# Shaping a nanobody against a Moritella methyltransferase

The target was a putative methylated DNA-protein cysteine methyltransferase from Moritella.

Target sequence: MNNFDLQVFALVYQVPEGKVATYGDIAKLAGMPSHARQVGKVLSRLPADSKLPWYRIVNSQGKISLQGSRGDYQRQQLAAEGIPLSVHCTISLKTYRM

Starting nanobody, numbered sequentially along the chain: EVQLVESGGGLVQAGGSLRLFCAASGFTTRGSFTAWLRQAPGKRREWVAYIIPGDIDEYADSVRDRFTISRDNAKNTVSLQMNSLKPEDTAIYFCAAVIVYRNPGTGKITKEVHWGQGTQVTVSS

Folding the sequences together gives this model.
């Protein structure tokens, strides 16, 4: 688990501005492809204003599943990077997935 | 060949300070994700602090405001200044680096994780 956390942080850091990755993408790159939920748990322990771009990580449907102020922050940051949400509140993974 | 070598561990009284050093060879720390982790007896290894390009750093809550991570580019060294030490900080401290490779032709990402051997820090009451 501790090695997993470090790899999650390092891999999330590599997601470029203007792009997204899914929780499953990060889990696969970390060598644990079945651990998408665990990626979410690891990232949830970061402060909302963390310097790691956790907000670039979305679910497999291109949606922001986070509730409350943390989800609001994620939407704000992605919008600031020029990544639009559709009318159904989804991000085009075809266009924006790294 | 990538190597990380920790130093600076030792015995210190509670309230004291220590500075750990991680000397890197075979890659530059300037462009990489470098971290300190620790493992107390009978516990899992836990993340302590990391530093990334641009001298951006973050800390685990348990050490925030007491520990400072920094990089010396001339010596290719990452250090951890530990102040206001407590007995619960007693652990083997490890330096680690995650080197991420991106294939410029395909965009495929791979990574390597490298560890030092650790340095013991013991804080007595």
């Amino acid at each position: 688990m501790n090695n997993f956390d470090l790899q999650v942080f390092a891999l999330v850091y590599q997601v470029p501005e203007g792009k997204v990755a899914t929780y499953g993408d990060i889990a696969k790159l970390a060598g644990m492809p079945s651990h998408a939920r665990q990626v979410g748990k690891v990232l949830s322990r970061l402060p909302a204003d963390s310097k790691l771009p956790w907000y670039r990580i979305v679910n497999s449907q291109g949606k922001i599943s986070l509730q409350g102020s943390r989800g609001d922050y994620q939407r704000q940051q992605l919008a600031a990077e020029g990544i639009p949400l559709s009318v159904h509140c989804t991000i085009s993974l075809k266009t924006y997935r790294m | 060949e990538v190597q990380l070598v920790e130093s600076g561990g030792g015995l210190v009284q509670a309230g004291g300070s220590l500075r750990l050093f991680c000397a890197a060879s075979g890659f530059t720390t300037r462009g990489s994700f470098t971290a300190w982790l620790r493992q107390a007896p009978g516990k899992r290894r836990e993340w302590v602090a990391y530093i990334i390009p641009g001298d951006i750093d973050e800390y685990a809550d348990s050490v925030r405001d007491r520990f400072t991570i920094s990089r010396d580019n001339a010596k290719n060294t990452v250090s951890l200044q530990m102040n206001s030490l407590k007995p619960e900080d007693t652990a083997i401290y490890f330096c680690a680096a995650v080197i991420v490779y991106r294939n410029p032709g395909t965009g495929k990402i791979t990574k390597e994780v490298h560890w030092g051997q650790g340095t013991q820090v013991t804080v007595s009451s």

All structures and binding effects here are model predictions, and experiments might show something different.

## CDR1 and CDR3 around the target's helices

Step 1 made two binder mutations, Arg30Ser in CDR1 and Asn103Asp in CDR3. The variant showed essentially unchanged predicted binding. Neither position had a steady contact with the target before or after, which probably explains why the shift in charge mattered so little. The starting design remained the baseline, the best design so far and the parent of the next variant.

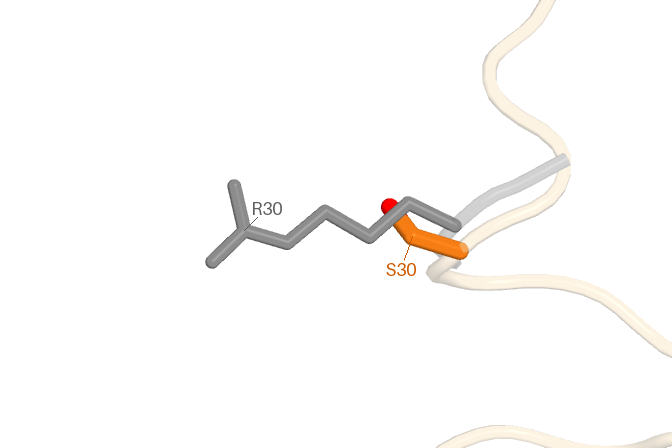
Arg30Ser is shown with the old side chain gray and the new one orange; target residues, blue in the close-ups, are here too distant to be drawn. Here and below, any dashes link polar atoms that lie close in one sampled model; the text follows the consensus of the predictions, so the two can differ.

Step 2 combined Phe33Trp in CDR1 with Ile56Val and Asp57Phe in CDR2. This variant was predicted to bind far less strongly than the baseline. Trp33 kept the phenylalanine's contacts with target Leu6, Phe9 and Ala10 and also reached Tyr13. Val56 stayed against target Lys51 and Phe57 found no steady partner, while binder Glu58 lost its hydrogen bond to the Lys51 backbone. The larger ring may have crowded the helix, though its effect was not isolated.

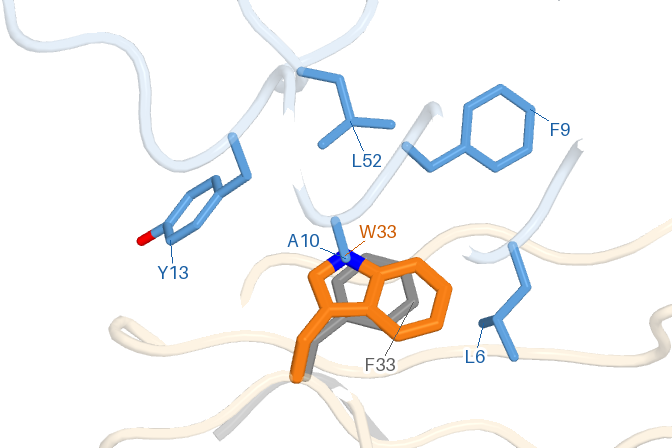
Phe33Trp is shown with target Leu6, Phe9, Ala10, Tyr13 and Leu52.

Step 3 placed Ala96Val, Val100Leu and Ile109Leu in CDR3, and the changes sharply decreased predicted affinity. Position 96 still only grazed target Leu6. Leu100 added contact with target Leu11 and a backbone hydrogen bond to Gln14, while Leu109 kept target Met98 but let go of Leu29. Despite some new packing elsewhere, binder Glu58 lost its hydrogen bonds to target Ser50 and Lys51, suggesting that reshaping CDR3 disturbed the fit of CDR2.

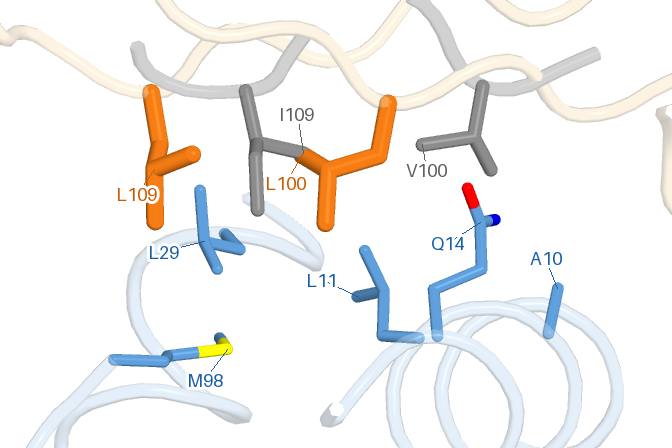
Val100Leu and Ile109Leu are shown with target Ala10, Leu11, Gln14, Leu29 and Met98.

## CDR2 and the loop around target Lys51

Step 4 paired Glu58Lys with Val100Tyr. The variant showed much poorer predicted binding and could not be placed reliably on the target. Glu58 had hydrogen-bonded to target Ser50 and the Lys51 backbone, and Val100 had rested against target Gln14. Reversing the charge at one site or adding a bulky ring at the other could have spoiled the fit.

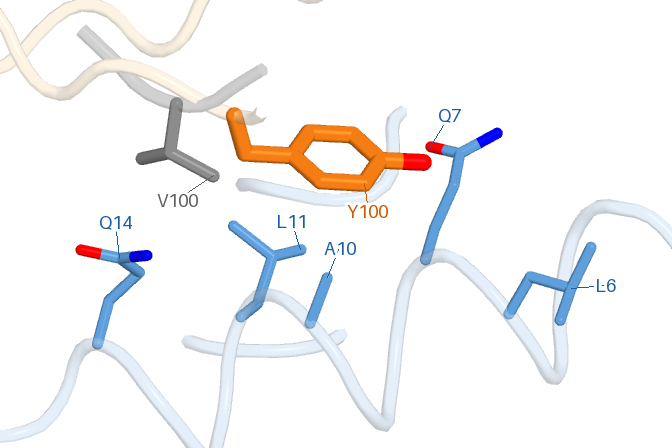
Val100Tyr is shown with target Leu6, Gln7, Ala10, Leu11 and Gln14.

Step 5 tried Pro53Ser, Ile56Leu and Asp57Lys, all in CDR2. In the model, this variant seemed to bind about as strongly as the baseline. Ser53 replaced the proline's packing against target Tyr13 with a hydrogen bond, Leu56 still lay against target Lys51, and Lys57 made no lasting contact. It looked like an even trade, and the mutations were not kept.

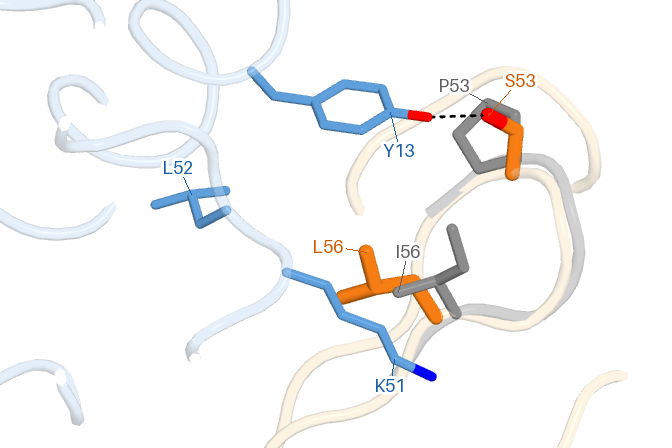
Ile56Leu and Pro53Ser are shown with target Tyr13, Lys51 and Leu52.

Step 6 introduced Tyr50Asp, Glu58Met and Val98Ala, which greatly decreased computed affinity and left no dependable bound structure. In the baseline, binder Tyr50 touched target Leu52, and Val98 in CDR3 covered target Leu6 and Ala10. The mutations removed nonpolar surface at both sites along with the hydrogen-bonding carboxylate at 58, so there were several plausible causes.

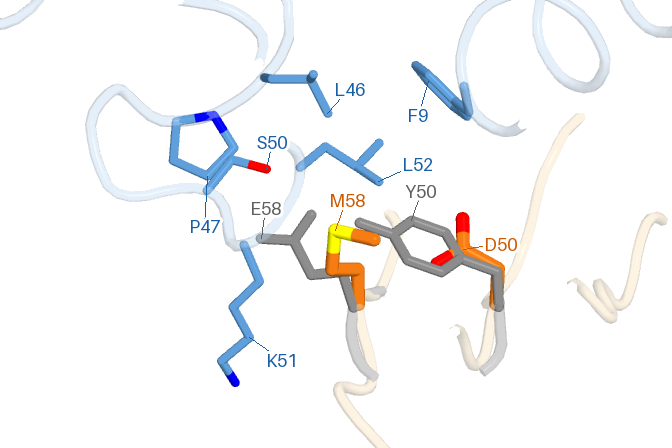
Glu58Met and Tyr50Asp, with the variant laid onto the earlier design's pose, are shown near target Phe9, Leu46, Ser50, Lys51 and Leu52.

Step 7 again included Tyr50Asp, now with Glu58Leu and Val100Tyr. The variant showed far poorer predicted binding, and its position on the target was uncertain. Leucine cannot make glutamate's side-chain hydrogen bonds, and an aspartate would be expected to suit target Leu52 less well than an aromatic ring. The starting design was still the baseline.

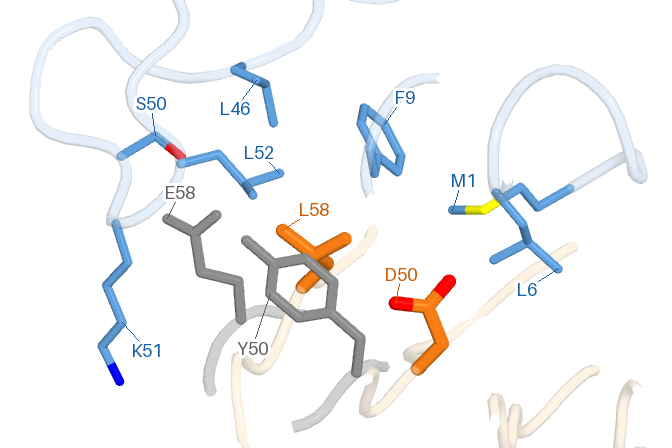
Glu58Leu and Tyr50Asp are shown with target residues including Phe9, Leu46, Ser50, Lys51 and Leu52.

## The target's N-terminus and the patch around Gln7

Step 8 brought together Phe33Leu, Pro53Thr and, in CDR3, Val113Tyr. This variant was predicted to bind more strongly and became the baseline. Leu33 covered target Leu6, Phe9 and Ala10 with less bulk than phenylalanine, while Thr53 had no steady contact. Where Val113 had touched target Gln7, the tyrosine reached Met1, Asn2 and Asn3.

The effects spread beyond the mutated sites. Binder Ala35 met target Leu6, and framework Trp47 gained packing and a hydrogen bond with target Asp5. Meanwhile binder Tyr50, Glu58 and Ile109 lost their respective links to target Leu52, the Lys51 backbone and Met98. The nanobody may have settled closer to the target's N-terminal end, but no single mutation can take the credit.

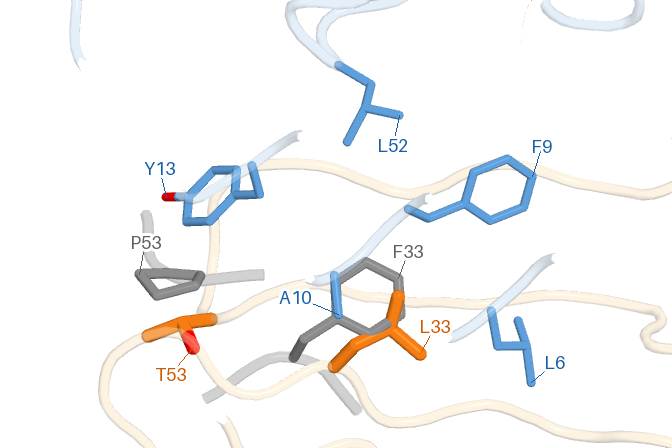
Phe33Leu and Pro53Thr are shown with target Leu6, Phe9, Ala10, Tyr13 and Leu52.

Step 9 made Asp55Glu in CDR2 and Lys111Arg in CDR3, which did not appreciably alter predicted affinity. Position 55 still only brushed target Tyr13 and Lys51. Arg111 preserved the hydrogen bond to target Gln7 and added bonds to the backbone of Leu29 and Ala30. Such bonds compete with water, which may be why they brought no clear benefit. The baseline stayed.

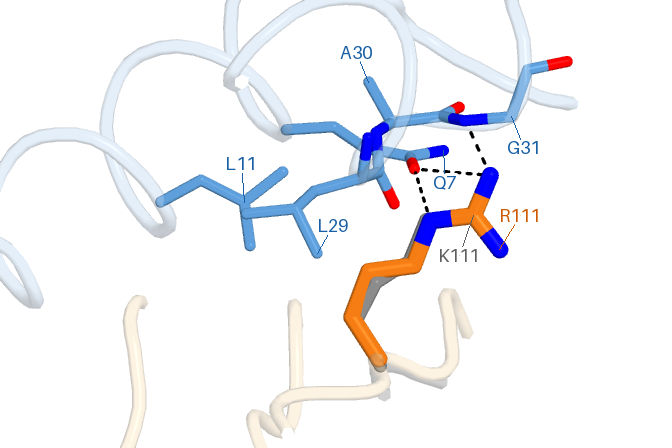
Lys111Arg is shown with target Gln7, Leu11, Leu29, Ala30 and Gly31.

Step 10 paired Asp55Glu with Gly105Arg in CDR3. The variant showed about the same modelled binding and was not kept. Glu55 merely skimmed target Lys51, and position 105 had no stable contact as either residue, so both apparently lay outside the working interface.

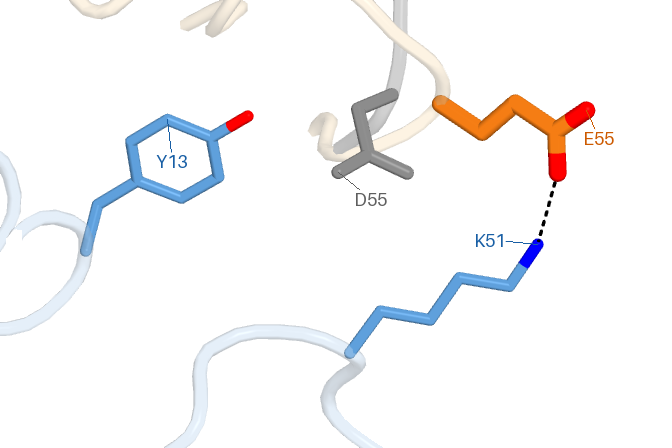
Asp55Glu is shown with target Tyr13 and Lys51.

Step 11 combined Ile56Val and Lys111His. The prediction was that this variant bound more strongly than the baseline, and both mutations were carried forward. Val56 touched target Tyr13, Lys51 and Leu52, as isoleucine had. His111 retained the hydrogen bond to target Gln7 and the packing against Gln7 and Ala30, and it also bonded to the Leu29 backbone. Elsewhere, binder Glu58 reached target Pro47 and binder Tyr113 reached target Leu6. More compact side chains doing the same jobs may have allowed a closer fit.

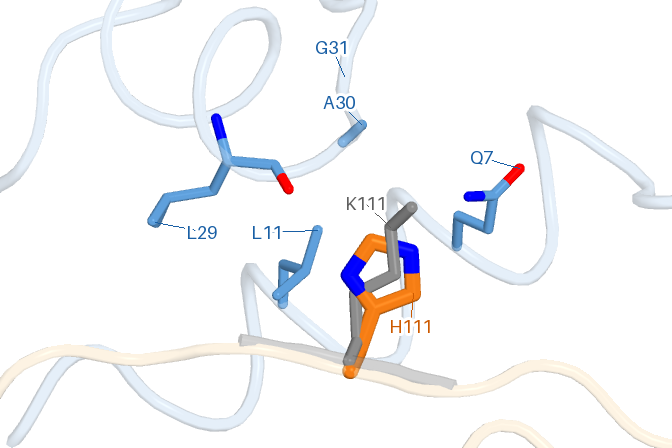
Lys111His is shown with target Gln7, Leu11, Leu29, Ala30 and Gly31.

## CDR2 between target Tyr13 and Leu46

Step 12 introduced Glu58Asp with Tyr101Arg and Asn103His in CDR3, and the set decreased predicted affinity. Glu58 had been lying against target Leu46 and Pro47, which the shorter aspartate hardly reached. Neither CDR3 position made steady contact before or after. The lost packing may have mattered, but so may an indirect effect on the shape of CDR3.

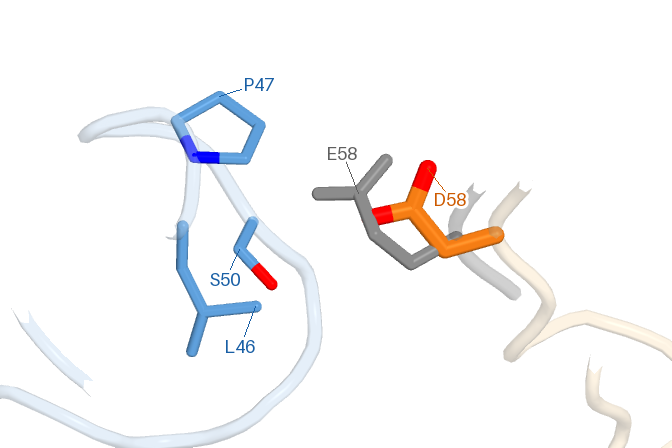
Glu58Asp is shown with target Leu46, Pro47 and Ser50.

Step 13 tried Tyr50Ile, Ile52Asp and Ile109Trp. The variant showed much poorer computed binding, with no trustworthy arrangement of the complex. In the baseline, Tyr50 lay against target Leu6 and Phe9, Ile52 against target Tyr13, and Ile109 against target Leu29. These largely nonpolar contacts may not have tolerated the lost ring, the new charge or the added bulk.

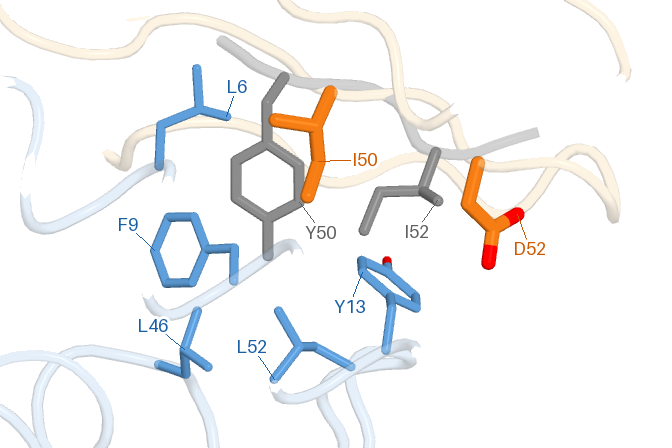
Tyr50Ile and Ile52Asp are shown with target Leu6, Phe9, Tyr13, Leu46 and Leu52.

Step 14 made Val56Phe, Glu58Phe and His111Thr. This variant was expected to bind far less strongly than the baseline, and no clear binding mode emerged. The new rings may have been too large for the space beside the target loop running from Leu46 to Leu52. Threonine may also have been too short to reproduce the histidine's hydrogen bonds to target Gln7 and Leu29.

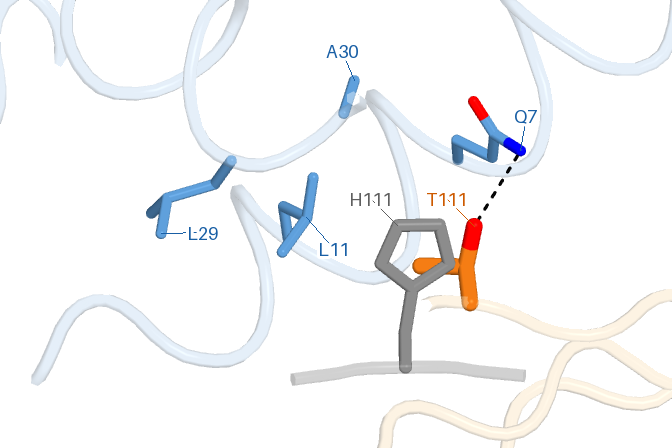
His111Thr is shown with target Gln7, Leu11, Leu29 and Ala30.

## Both flanks of the N-terminal helix

Step 15 combined Asp57Ile, Glu58Asp and Tyr113Phe. The changes increased predicted affinity and set a new baseline. Ile57 had no steady partner. This time Asp58 stayed against target Leu46 and hydrogen-bonded to Ser50. Phe113 gave up target Met1 but held Asn2, Asn3 and Leu6, and binder Val100 gained contact with target Ala10. Glu58Asp had also been part of the loss in step 12, so either its value depended on context or the accompanying mutations decided the outcomes.

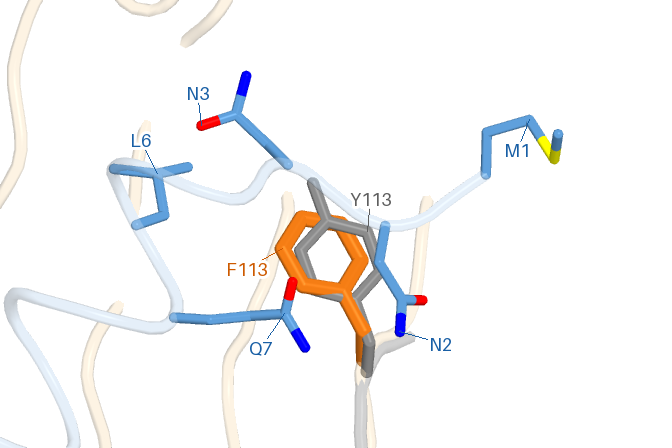
Tyr113Phe is shown with target Met1, Asn2, Asn3, Leu6 and Gln7.

Step 16 tried Thr29Val in CDR1 with Val56Leu and His111Lys. The variant showed far poorer predicted binding. Binder position 29 remained without steady contact, and Leu56 kept the valine's partners. Lys111 held its bond to target Gln7, added packing against Leu11 and Leu29, and bonded to the Ala30 backbone. However, binder Leu37, Trp47 and Asp58 lost their packing against target Asn3, Asp5 and Leu46, respectively. The longer side chains may have gained or held local contacts at the expense of the wider fit.

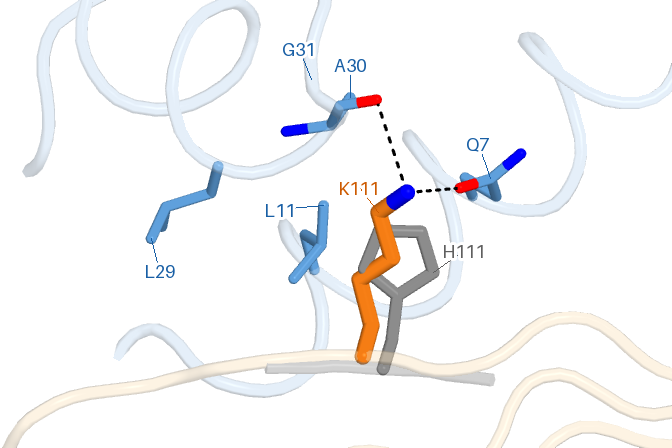
His111Lys is shown with target Gln7, Leu11, Leu29, Ala30 and Gly31.

Step 17 joined Val56Leu to the reversions Asp58Glu and Phe113Tyr. As modelled, the variant seemed to bind less strongly than the baseline. Leu56 again kept the same partners. Glu58 left target Leu46 but bonded to Ser50 and the Lys51 backbone, and Tyr113 added contact with target Gln7 and a bond to the Asn3 backbone. Those gains were possibly outweighed by losses elsewhere, as binder Val100 left target Ala10 and framework Trp115 lost its bond to the backbone of target Met1.

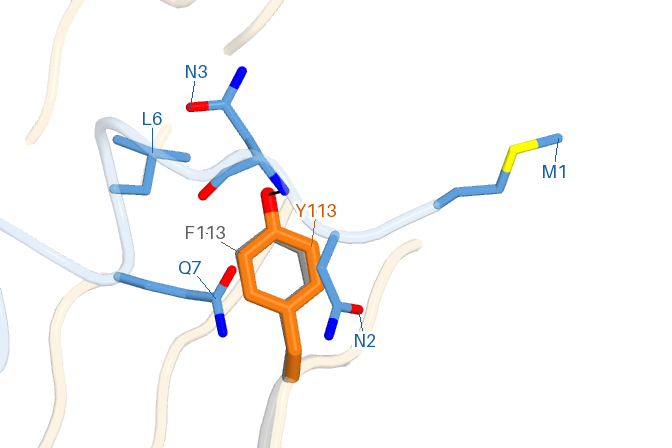
Phe113Tyr is shown with target Met1, Asn2, Asn3, Leu6 and Gln7.

Step 18 made Val56Ala and Asp58Ser, which decreased computed affinity. Valine had nestled against target Tyr13, Lys51 and Leu52, whereas alanine only grazed the first two. Ser58 kept neither the packing against target Leu46 nor the bond to Ser50. Binder Tyr50 picked up target Leu52, but that apparently did not make up for the shortened side chains.

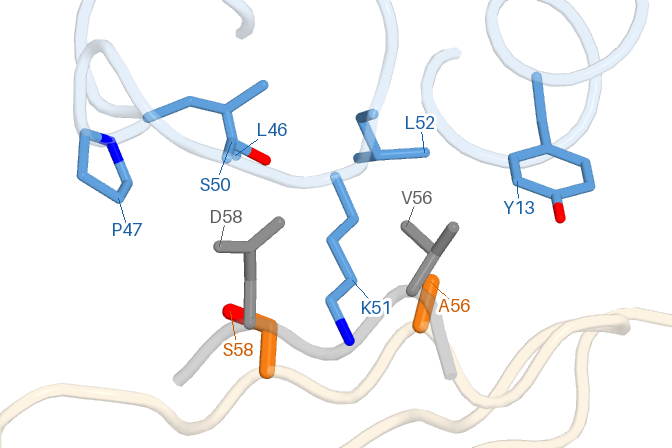
Val56Ala and Asp58Ser are shown with target Tyr13, Leu46, Pro47, Ser50, Lys51 and Leu52.

Step 19 paired Asp58Gln with Val98Tyr. The variant showed much poorer predicted binding and had no reliable placement on the target. Val98 had sat against target Leu6 and Ala10, where a tyrosine probably had too little room. Removing the acid at 58 may have contributed too.

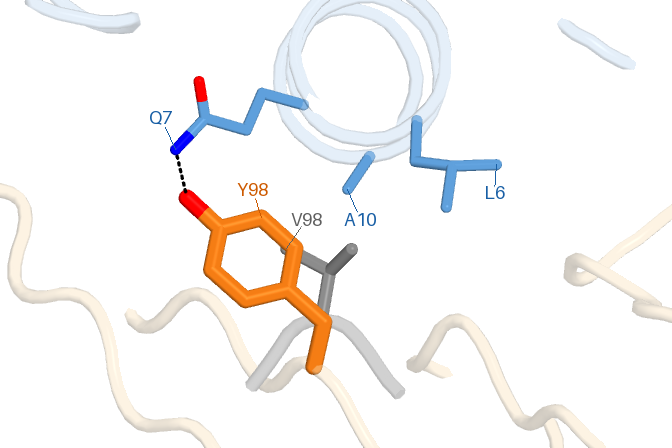
Val98Tyr is shown with target Leu6, Gln7 and Ala10.

## The whole interface

The best design came from step 15 and was predicted to bind far better than the start. It carried Phe33Leu, Pro53Thr, Ile56Val, Asp57Ile, Glu58Asp, Lys111His and Val113Phe.

Final sequence: EVQLVESGGGLVQAGGSLRLFCAASGFTTRGSLTAWLRQAPGKRREWVAYIITGDVIDYADSVRDRFTISRDNAKNTVSLQMNSLKPEDTAIYFCAAVIVYRNPGTGKITHEFHWGQGTQVTVSS

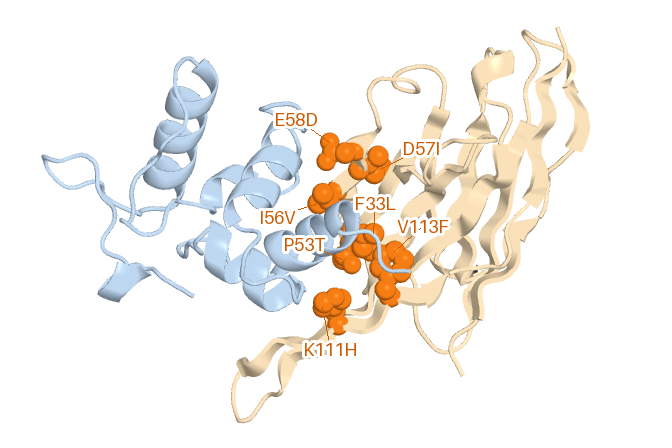
The final complex is shown with the target pale blue, the binder pale orange and the side chains that differ from the start as orange spheres.

Because mutations always came in groups, the preferences of individual positions are inferences. The predictions favored a close nonpolar fit over target Leu6, Phe9 and Ala10, supplied by the binder's modestly sized Leu33, Ala35, Leu37, Val98 and Val100 and its aromatic Trp47 and Tyr50. At the target's N-terminal end they favored a ring at binder position 113, supported by hydrogen bonds from Trp47 to target Asp5 and from Trp115 to the backbone of target Met1.

On one flank, the preferred binder had a compact hydrogen-bonding residue, His111, facing target Gln7, with Ile109 against target Leu29 and Arg102 bonded to the backbone of target Gln14. On the other, Ile52, Thr53 and Val56 gathered around target Tyr13, and Asp58 reached target Leu46 and Ser50. Every variant without an acid at 58 fared worse.

The predictions went against designs that put large rings at binder positions 56, 98, 100 or 109, tryptophan at 33, aspartate at 50 or 52, or very short side chains at 56 and 58 together. Extra contacts at a mutated site were often no help. What they favored was side chains just large enough to meet their partners while leaving the rest of the interface seated.